The target is a bacterial ABC-type glycine betaine transport system substrate-binding domain-containing protein.

Target sequence: MNQPISRRGALALCGAATLSLFGAGALAGCSGSDGDAVTVGSKAFTEGVILSELYALALEDAGLTVNRSFEISGSLIHTALESGDIDLYPEYTGTGLISVLQMDPLTDPETVYNTVKDEYKKQFDLVWLDKSEAADGQGLVIRTEAAKRLGIKTISDLQAHAGELRFASQGQFDERADGLPALEAVYGPFDWKDHAVFDEGLKYQVLANDEMDVTPAYTTEAQLTDDAFTLLEDDKHVWPPYNVAPVVRAEVLDAHPQIEEALKRVNDALTTEELTRLNARVDIDKEEYEDVARAFFESIG

Starting minibinder: MDVEKTMEELKDESEFMKDVYEKYVAIKEKYGGTEEFKKLEKIQKDLLDFLLNTGQDGMKQIHLENMFAALNKFEKEMS

Predicted structure:
Amino acid sequence: MNQPISRRGALALCGAATLSLFGAGALAGCSGSDGDAVTVGSKAFTEGVILSELYALALEDAGLTVNRSFEISGSLIHTALESGDIDLYPEYTGTGLISVLQMDPLTDPETVYNTVKDEYKKQFDLVWLDKSEAADGQGLVIRTEAAKRLGIKTISDLQAHAGELRFASQGQFDERADGLPALEAVYGPFDWKDHAVFDEGLKYQVLANDEMDVTPAYTTEAQLTDDAFTLLEDDKHVWPPYNVAPVVRAEVLDAHPQIEEALKRVNDALTTEELTRLNARVDIDKEEYEDVARAFFESIG
Amino acid sequence: MDVEKTMEELKDESEFMKDVYEKYVAIKEKYGGTEEFKKLEKIQKDLLDFLLNTGQDGMKQIHLENMFAALNKFEKEMS
Repeated sequence: MNQPISRRGALALCGAATLSLFGAGALAGCSGSDGDAVTVGSKAFTEGVILSELYALALEDAGLTVNRSFEISGSLIHTALESGDIDLYPEYTGTGLISVLQMDPLTDPETVYNTVKDEYKKQFDLVWLDKSEAADGQGLVIRTEAAKRLGIKTISDLQAHAGELRFASQGQFDERADGLPALEAVYGPFDWKDHAVFDEGLKYQVLANDEMDVTPAYTTEAQLTDDAFTLLEDDKHVWPPYNVAPVVRAEVLDAHPQIEEALKRVNDALTTEELTRLNARVDIDKEEYEDVARAFFESIG
Repeated sequence: MDVEKTMEELKDESEFMKDVYEKYVAIKEKYGGTEEFKKLEKIQKDLLDFLLNTGQDGMKQIHLENMFAALNKFEKEMS
């Protein structure tokens, strides 16, 4: 039984008291402005609903009335934005470029952002607001002890020390065009001390047990909240960037100019590390996404 | 791996995965056996390998988006 019990407690006690503030007169007073509510959408995954709740909280704090339309299929969410079924949602720059605009991948974050910003305005009358530094993407993870001992912070640093390090690859990474071949094309050959393929579920264990040193990982994997592991900077941009940014219907942004500054507050505070921690609180610690988002929003003042 | 069978096994995990599966199957029925489809199948296989080897929902979502994008691009080019 996890029937919206929060609704049970809130509605039972707050319902009687809060409804007195919003009695029939208050509802009648609000009906004239219900058409001006801003609808925030989300995709149907943990990170998506967290980001969208953060946007919704920021907009409410700025005095806007917000409707939530969450868990929209990735196949439909762009159409929902174009049609006005939603007014804004968090999108990834790489997804906008590759999936929506159907363009070839680019790897420079500013180029990707500026391209999607320009093309969305031209093609759809949709506005990309400023991107956050938070980004999903491919990456490499190293044991923190090895990183500190050898002075490794970037993939370029890693390549210079690869002969001292053991590489735990996964799946088809060694053979995929965007895996090890792309890394070596951009950074040069990695002459690993040892090189073996492990199941995805074992990669962090073999690093923690000091059996291997480096593994492919995505930038927002929950295990990166453990200080034993360090995500390396992709300093030469071998992989496409997926920075988070709000995408807003132009007429809604025109009607509600406070949207841009309200969402900038959230975006300025979002880093990949913070997003990873928020995801882990929902996926690992099993906290409700609404509570996780609220706690973060309150922490950024 | 068998791309269609793997997608079929995953299709009930989300509406998005179901949409990807259904579009792939429709394309395969119409264009299976073409050289263009062989290239598409390789792209789907590589992306599916990414999807199966990630434990993070955000990257799983991104891989699904790229799979869907490749299917949409193929339909546009073949029309």

All structures and binding outcomes here are computed predictions, not measurements.

What does the binder swap A69P do to affinity for the target? It lowers predicted affinity sharply. In the starting design, A69 in helix 4 rests against target S99 and makes a backbone hydrogen bond with target Q102. The mutant cannot be placed reliably on the target. Proline lacks the backbone NH that a helix relies on, so it probably distorts this one.

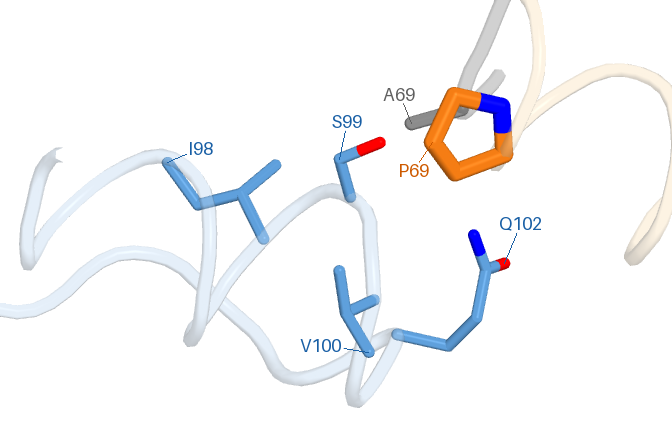
A69P laid onto the earlier pose, with the old side chain in gray, the new in orange, and target I98, S99, V100 and Q102 in blue. Each close-up shows one of several predicted models, with close polar atoms joined by dashes; a bond that most other predictions lack is treated as absent in the text.

Does I62T+F68S weaken binding? Yes, predicted binding is far weaker. Both positions lie in helix 4, where I62 packs against target Y92, D136 and Y242, and F68 against target S75. No dependable bound arrangement emerges for the mutant. Smaller polar side chains plausibly give up needed hydrophobic packing, but neither swap can be blamed individually.

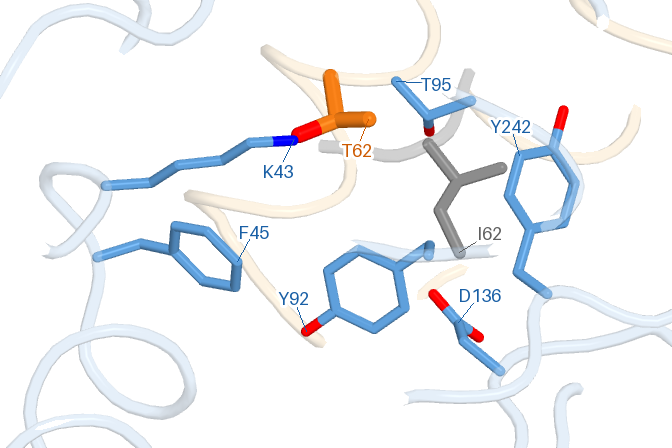
I62T among target K43, F45, Y92, D136 and Y242.

Is the F50M mutant worth pursuing for binding? Yes, it is predicted to bind better, and it becomes the running best. In helix 3, F50 touches target Q138, R176 and Y218, whereas M50 touches R176 and D178. Binder D46 and D49 now also reach target R176, and D49 meets target G171. Flexible methionine may let this helix settle more closely than a rigid ring allows.

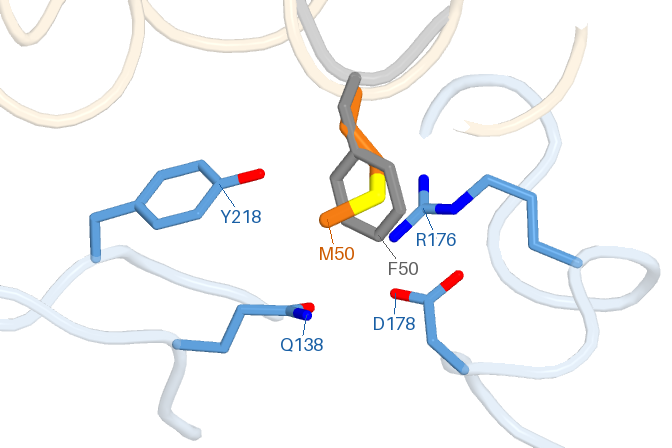
F50M beside target Q138, R176, D178 and Y218.

Does binding survive N53S intact? Yes, modelled binding is about the same. N53 in helix 3 makes a backbone hydrogen bond with target Q170, while the shorter serine only grazes that area. New hydrogen bonds, from binder T54 to target E221 and binder Q56 to target E47, may compensate. The swap is not kept.

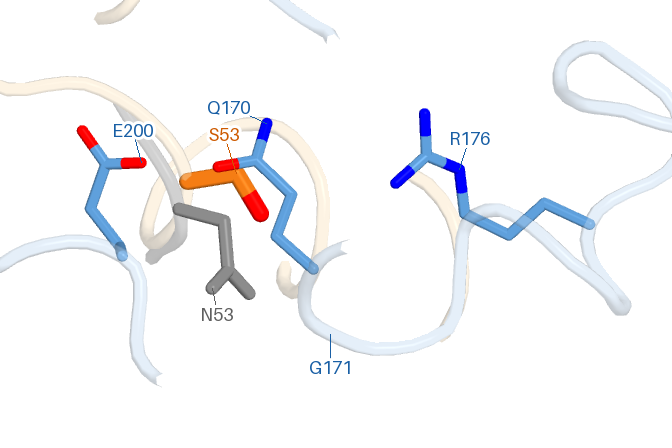
N53S with target Q170, G171, R176 and E200.

Does the D46W mutant bind more tightly or more loosely than the running best? Far more loosely, according to the prediction. D46 in helix 3 lies against target R176, and with tryptophan there is no trustworthy pose. A small acidic residue suits a positively charged neighbor, so the added bulk, the lost charge or both could be responsible.

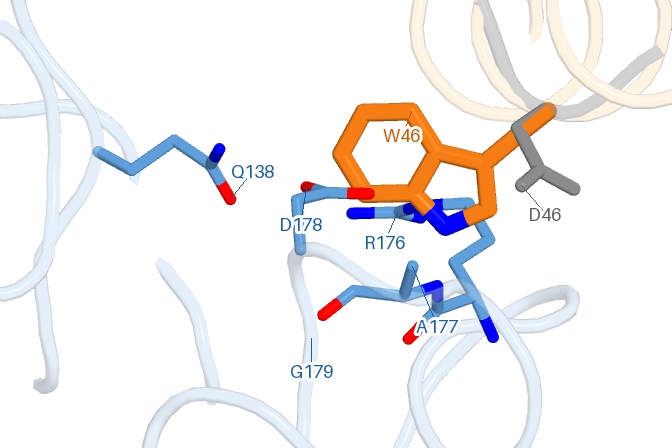
D46W laid onto the earlier pose, near target Q138, R176 and D178.

Does binding rise after A69L? No, computed binding falls steeply. In the running best, A69 touches target S99, and leucine extends this to I98 and Q102. Elsewhere, however, binder D46, D49 and I62 lose their contacts with target R176, G171 and D136, respectively. The larger side chain seems to act as a wedge, adding local contact at the expense of the overall fit.

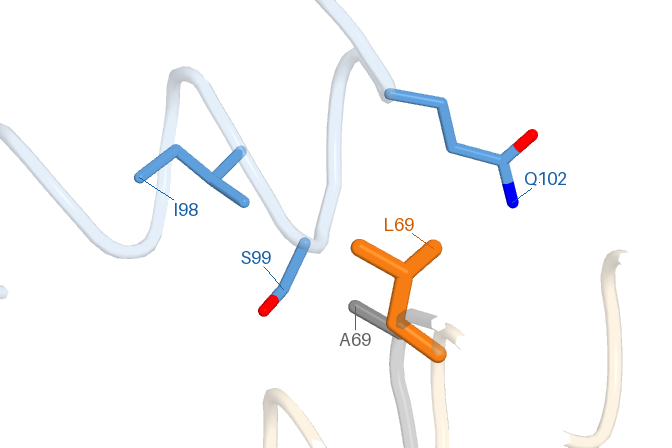
A69L against target I98, S99 and Q102.

What does T54K+K73Q do to affinity? It greatly lowers the predicted affinity. Binder T54, in the loop before helix 4, sits against target Y218, and K73 in that helix forms a salt bridge with target D104. The mutant's placement is too uncertain to read contacts from. Lysine may fit the loop poorly, and neutral glutamine cannot form a salt bridge, but their effects are not separated.

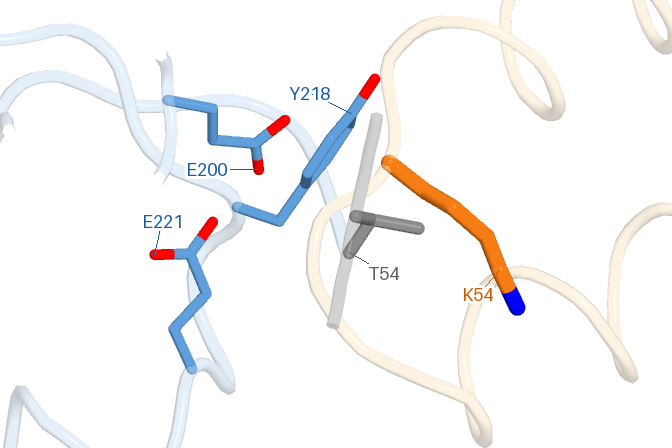
T54K near target E200, Y218 and E221.

Does E65L weaken binding? Yes, by a wide margin in the prediction. E65 in helix 4 forms a salt bridge with target K43 and a hydrogen bond with target T95, whereas leucine touches only target G74. Binder D19 and N53 also lose hydrogen bonds to target S75 and Q170, and binder Q61 leaves K43. Glutamate's polar pairing apparently outweighs any repulsion from nearby target E91.

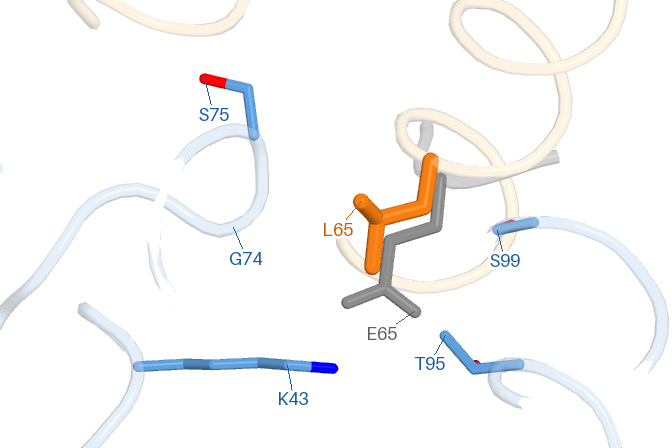
E65L with target K43, G74, S75, T95 and S99.

Is the A69G mutant worth pursuing? Yes, it is expected to bind better, and it joins F50M in the running best. Where alanine presses on target S99, glycine only skims S99 and Q102. Binder E65 gains packing against target K43, and binder K73 against Q102. Glycine usually costs helix stability, but here it may allow a closer approach, which also fits the poor results with the bulkier proline and leucine.

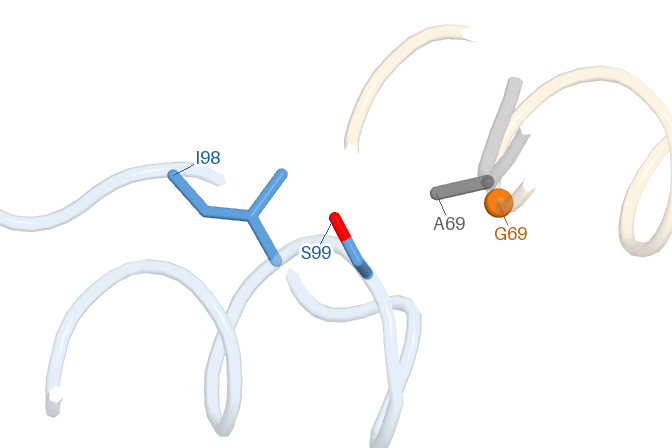
A69G beside target I98 and S99.

Does binding survive Q56L+E65H intact? No, modelled binding weakens drastically. Binder loop residue Q56 hydrogen-bonds to target T220 and contacts E221, while binder E65 engages target K43, T95 and S99. The mutant has no convincing docked position. Losing the salt bridge to K43 is a likely cause, as with E65L, although Q56L may contribute.

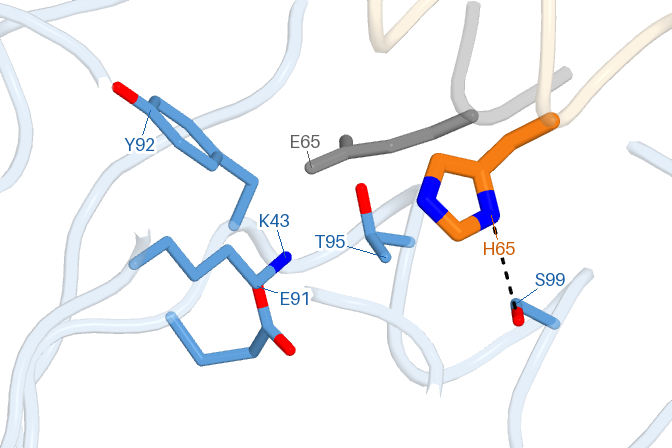
E65H among target K43, E91, Y92, T95 and S99.

Does the G55A mutant bind more tightly or more loosely than the running best? Neither; it is predicted to bind about as well. G55 in the binder loop makes a backbone hydrogen bond with target E200, which alanine only brushes. That bond appears to matter little, and glycine stays.

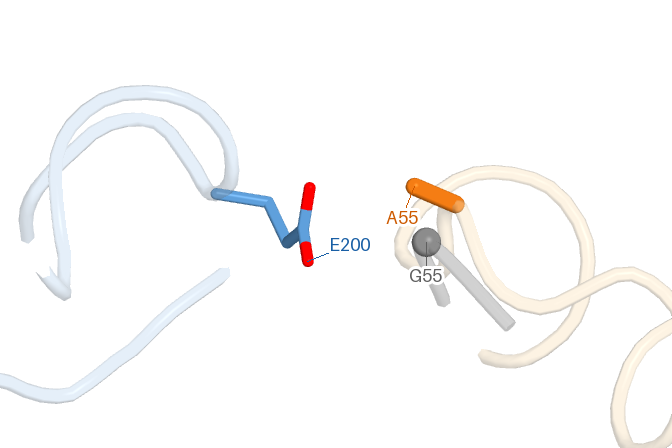
G55A next to target E200.

Does binding rise after F16L? No, computed binding stays roughly flat. In helix 2, leucine covers target G74 and S75 as phenylalanine does, suggesting that an aromatic ring is unnecessary. Binder E65 gains contact with G74 and loses its hydrogen bond to target T95. The running best is unchanged.

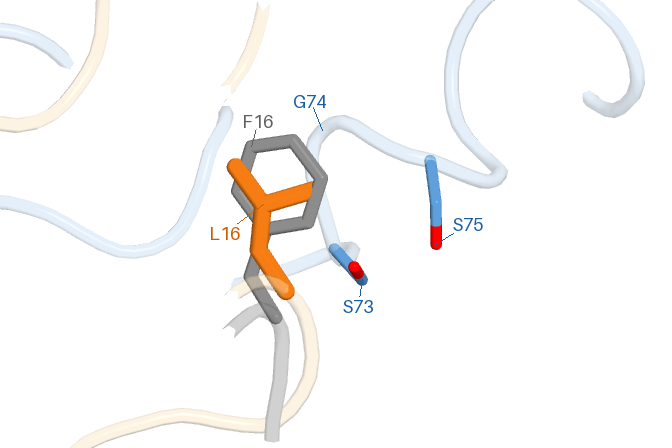
F16L against target S73, G74 and S75.

What does Q56T+N66E do to affinity? It raises predicted affinity, and both swaps are carried forward. In the loop, T56 still lies against target T220 and E221 but lacks glutamine's hydrogen bond to T220. In helix 4, E66 keeps asparagine's hydrogen bond to target Y242 and its backbone bond with target S99, but drops the side-chain bond to S99. Binder E65 also loses its hydrogen bond to target T95. These contacts do not explain the gain, and neither swap can be credited alone.

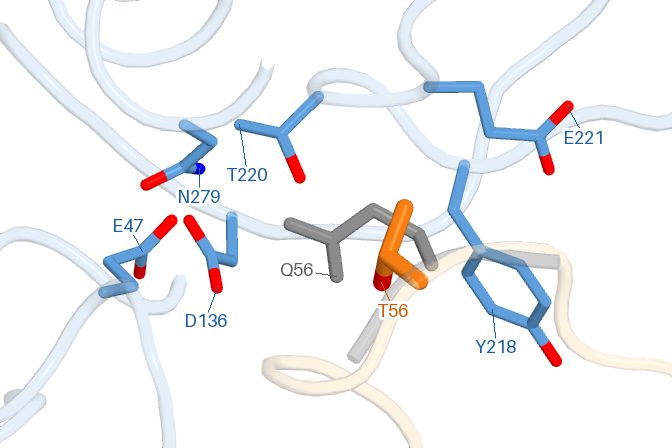
Q56T with target E47, Y218, T220 and E221.

Does E15R weaken binding? No, predicted binding looks unaffected. E15 in helix 2 hardly reaches target S73, and arginine makes only glancing contact with target N2 and S73. The position is probably too peripheral for a charge reversal to matter, and the swap is left out.

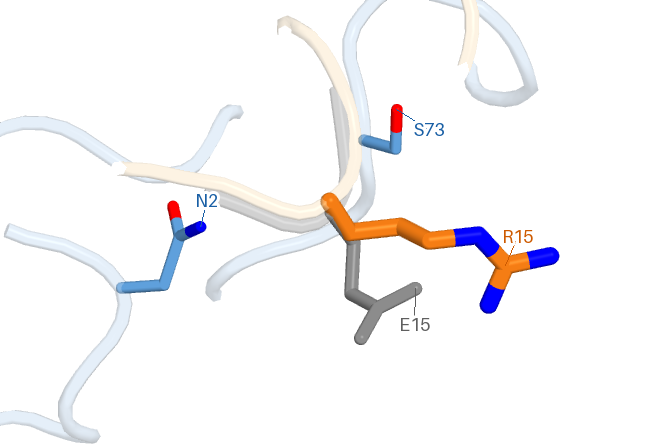
E15R near target N2 and S73.

Is the Q61M mutant worth pursuing? Not for binding, which is essentially unchanged in the model. Q61 in helix 4 contacts target K43 and F45, while methionine keeps only F45. A nonpolar chain against that aromatic ring may make up for the lost contact. Glutamine remains in the running best.

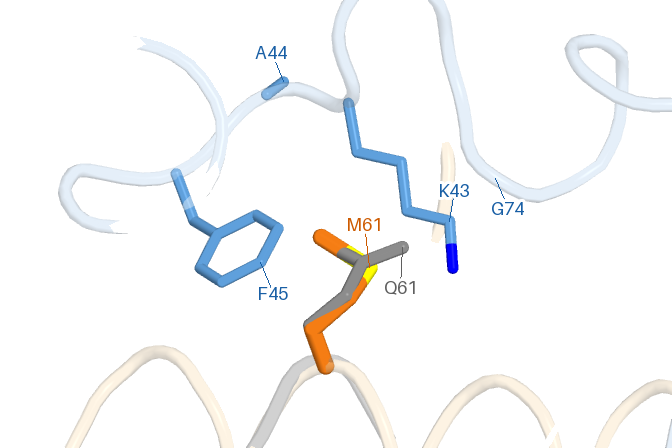
Q61M beside target K43, A44, F45 and G74.

Does binding survive F16Q intact? Yes, expected binding is about level, and the swap is not adopted. Glutamine still packs against target G74 and S75, and binder K73 regains its salt bridge with target D104. Together with F16L, this suggests that the small glycine and serine patch accepts aromatic, aliphatic and polar partners.

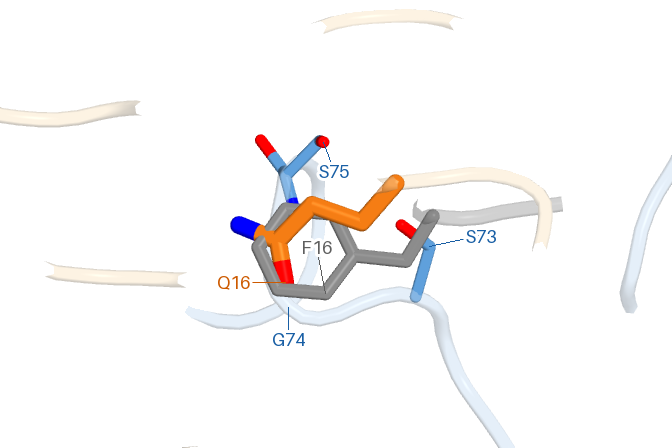
F16Q against target S73, G74 and S75.

The best design overall is F50M+Q56T+N66E+A69G, with a confidently modelled interface and far better predicted binding than the start.

Its sequence: MDVEKTMEELKDESEFMKDVYEKYVAIKEKYGGTEEFKKLEKIQKDLLDMLLNTGTDGMKQIHLEEMFGALNKFEKEMS

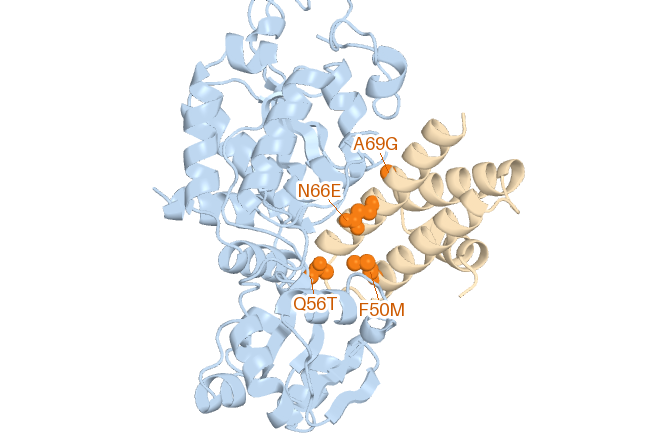
The whole final complex, with the target in pale blue, the binder in pale orange, and the changes F50M, Q56T, N66E and A69G as orange spheres.

The predictions favor a binder whose helix 4 lies close to the target. That means minimal bulk at binder position 69, with glycine the best of those tried, and glutamate at 65 to pair with target K43. They support keeping hydrophobic I62 against target Y92 and Y242 and F68 against target S75, although these are tested only together. Binder M59 and H63 both meet target Y218, but alternatives are untested.

On helix 3, the predictions favor flexible methionine at 50 and small, acidic D46 beside target R176, which also forms a salt bridge with binder D49 in the final design. Threonine at 56 and glutamate at 66 are favored as a pair. Binder positions 15, 16, 53, 55 and 61 tolerate the swaps tried, without clear benefit. The changes to avoid, by these predictions, are proline or leucine at 69, tryptophan at 46, loss of the acid at 65, and the combinations I62T+F68S and T54K+K73Q.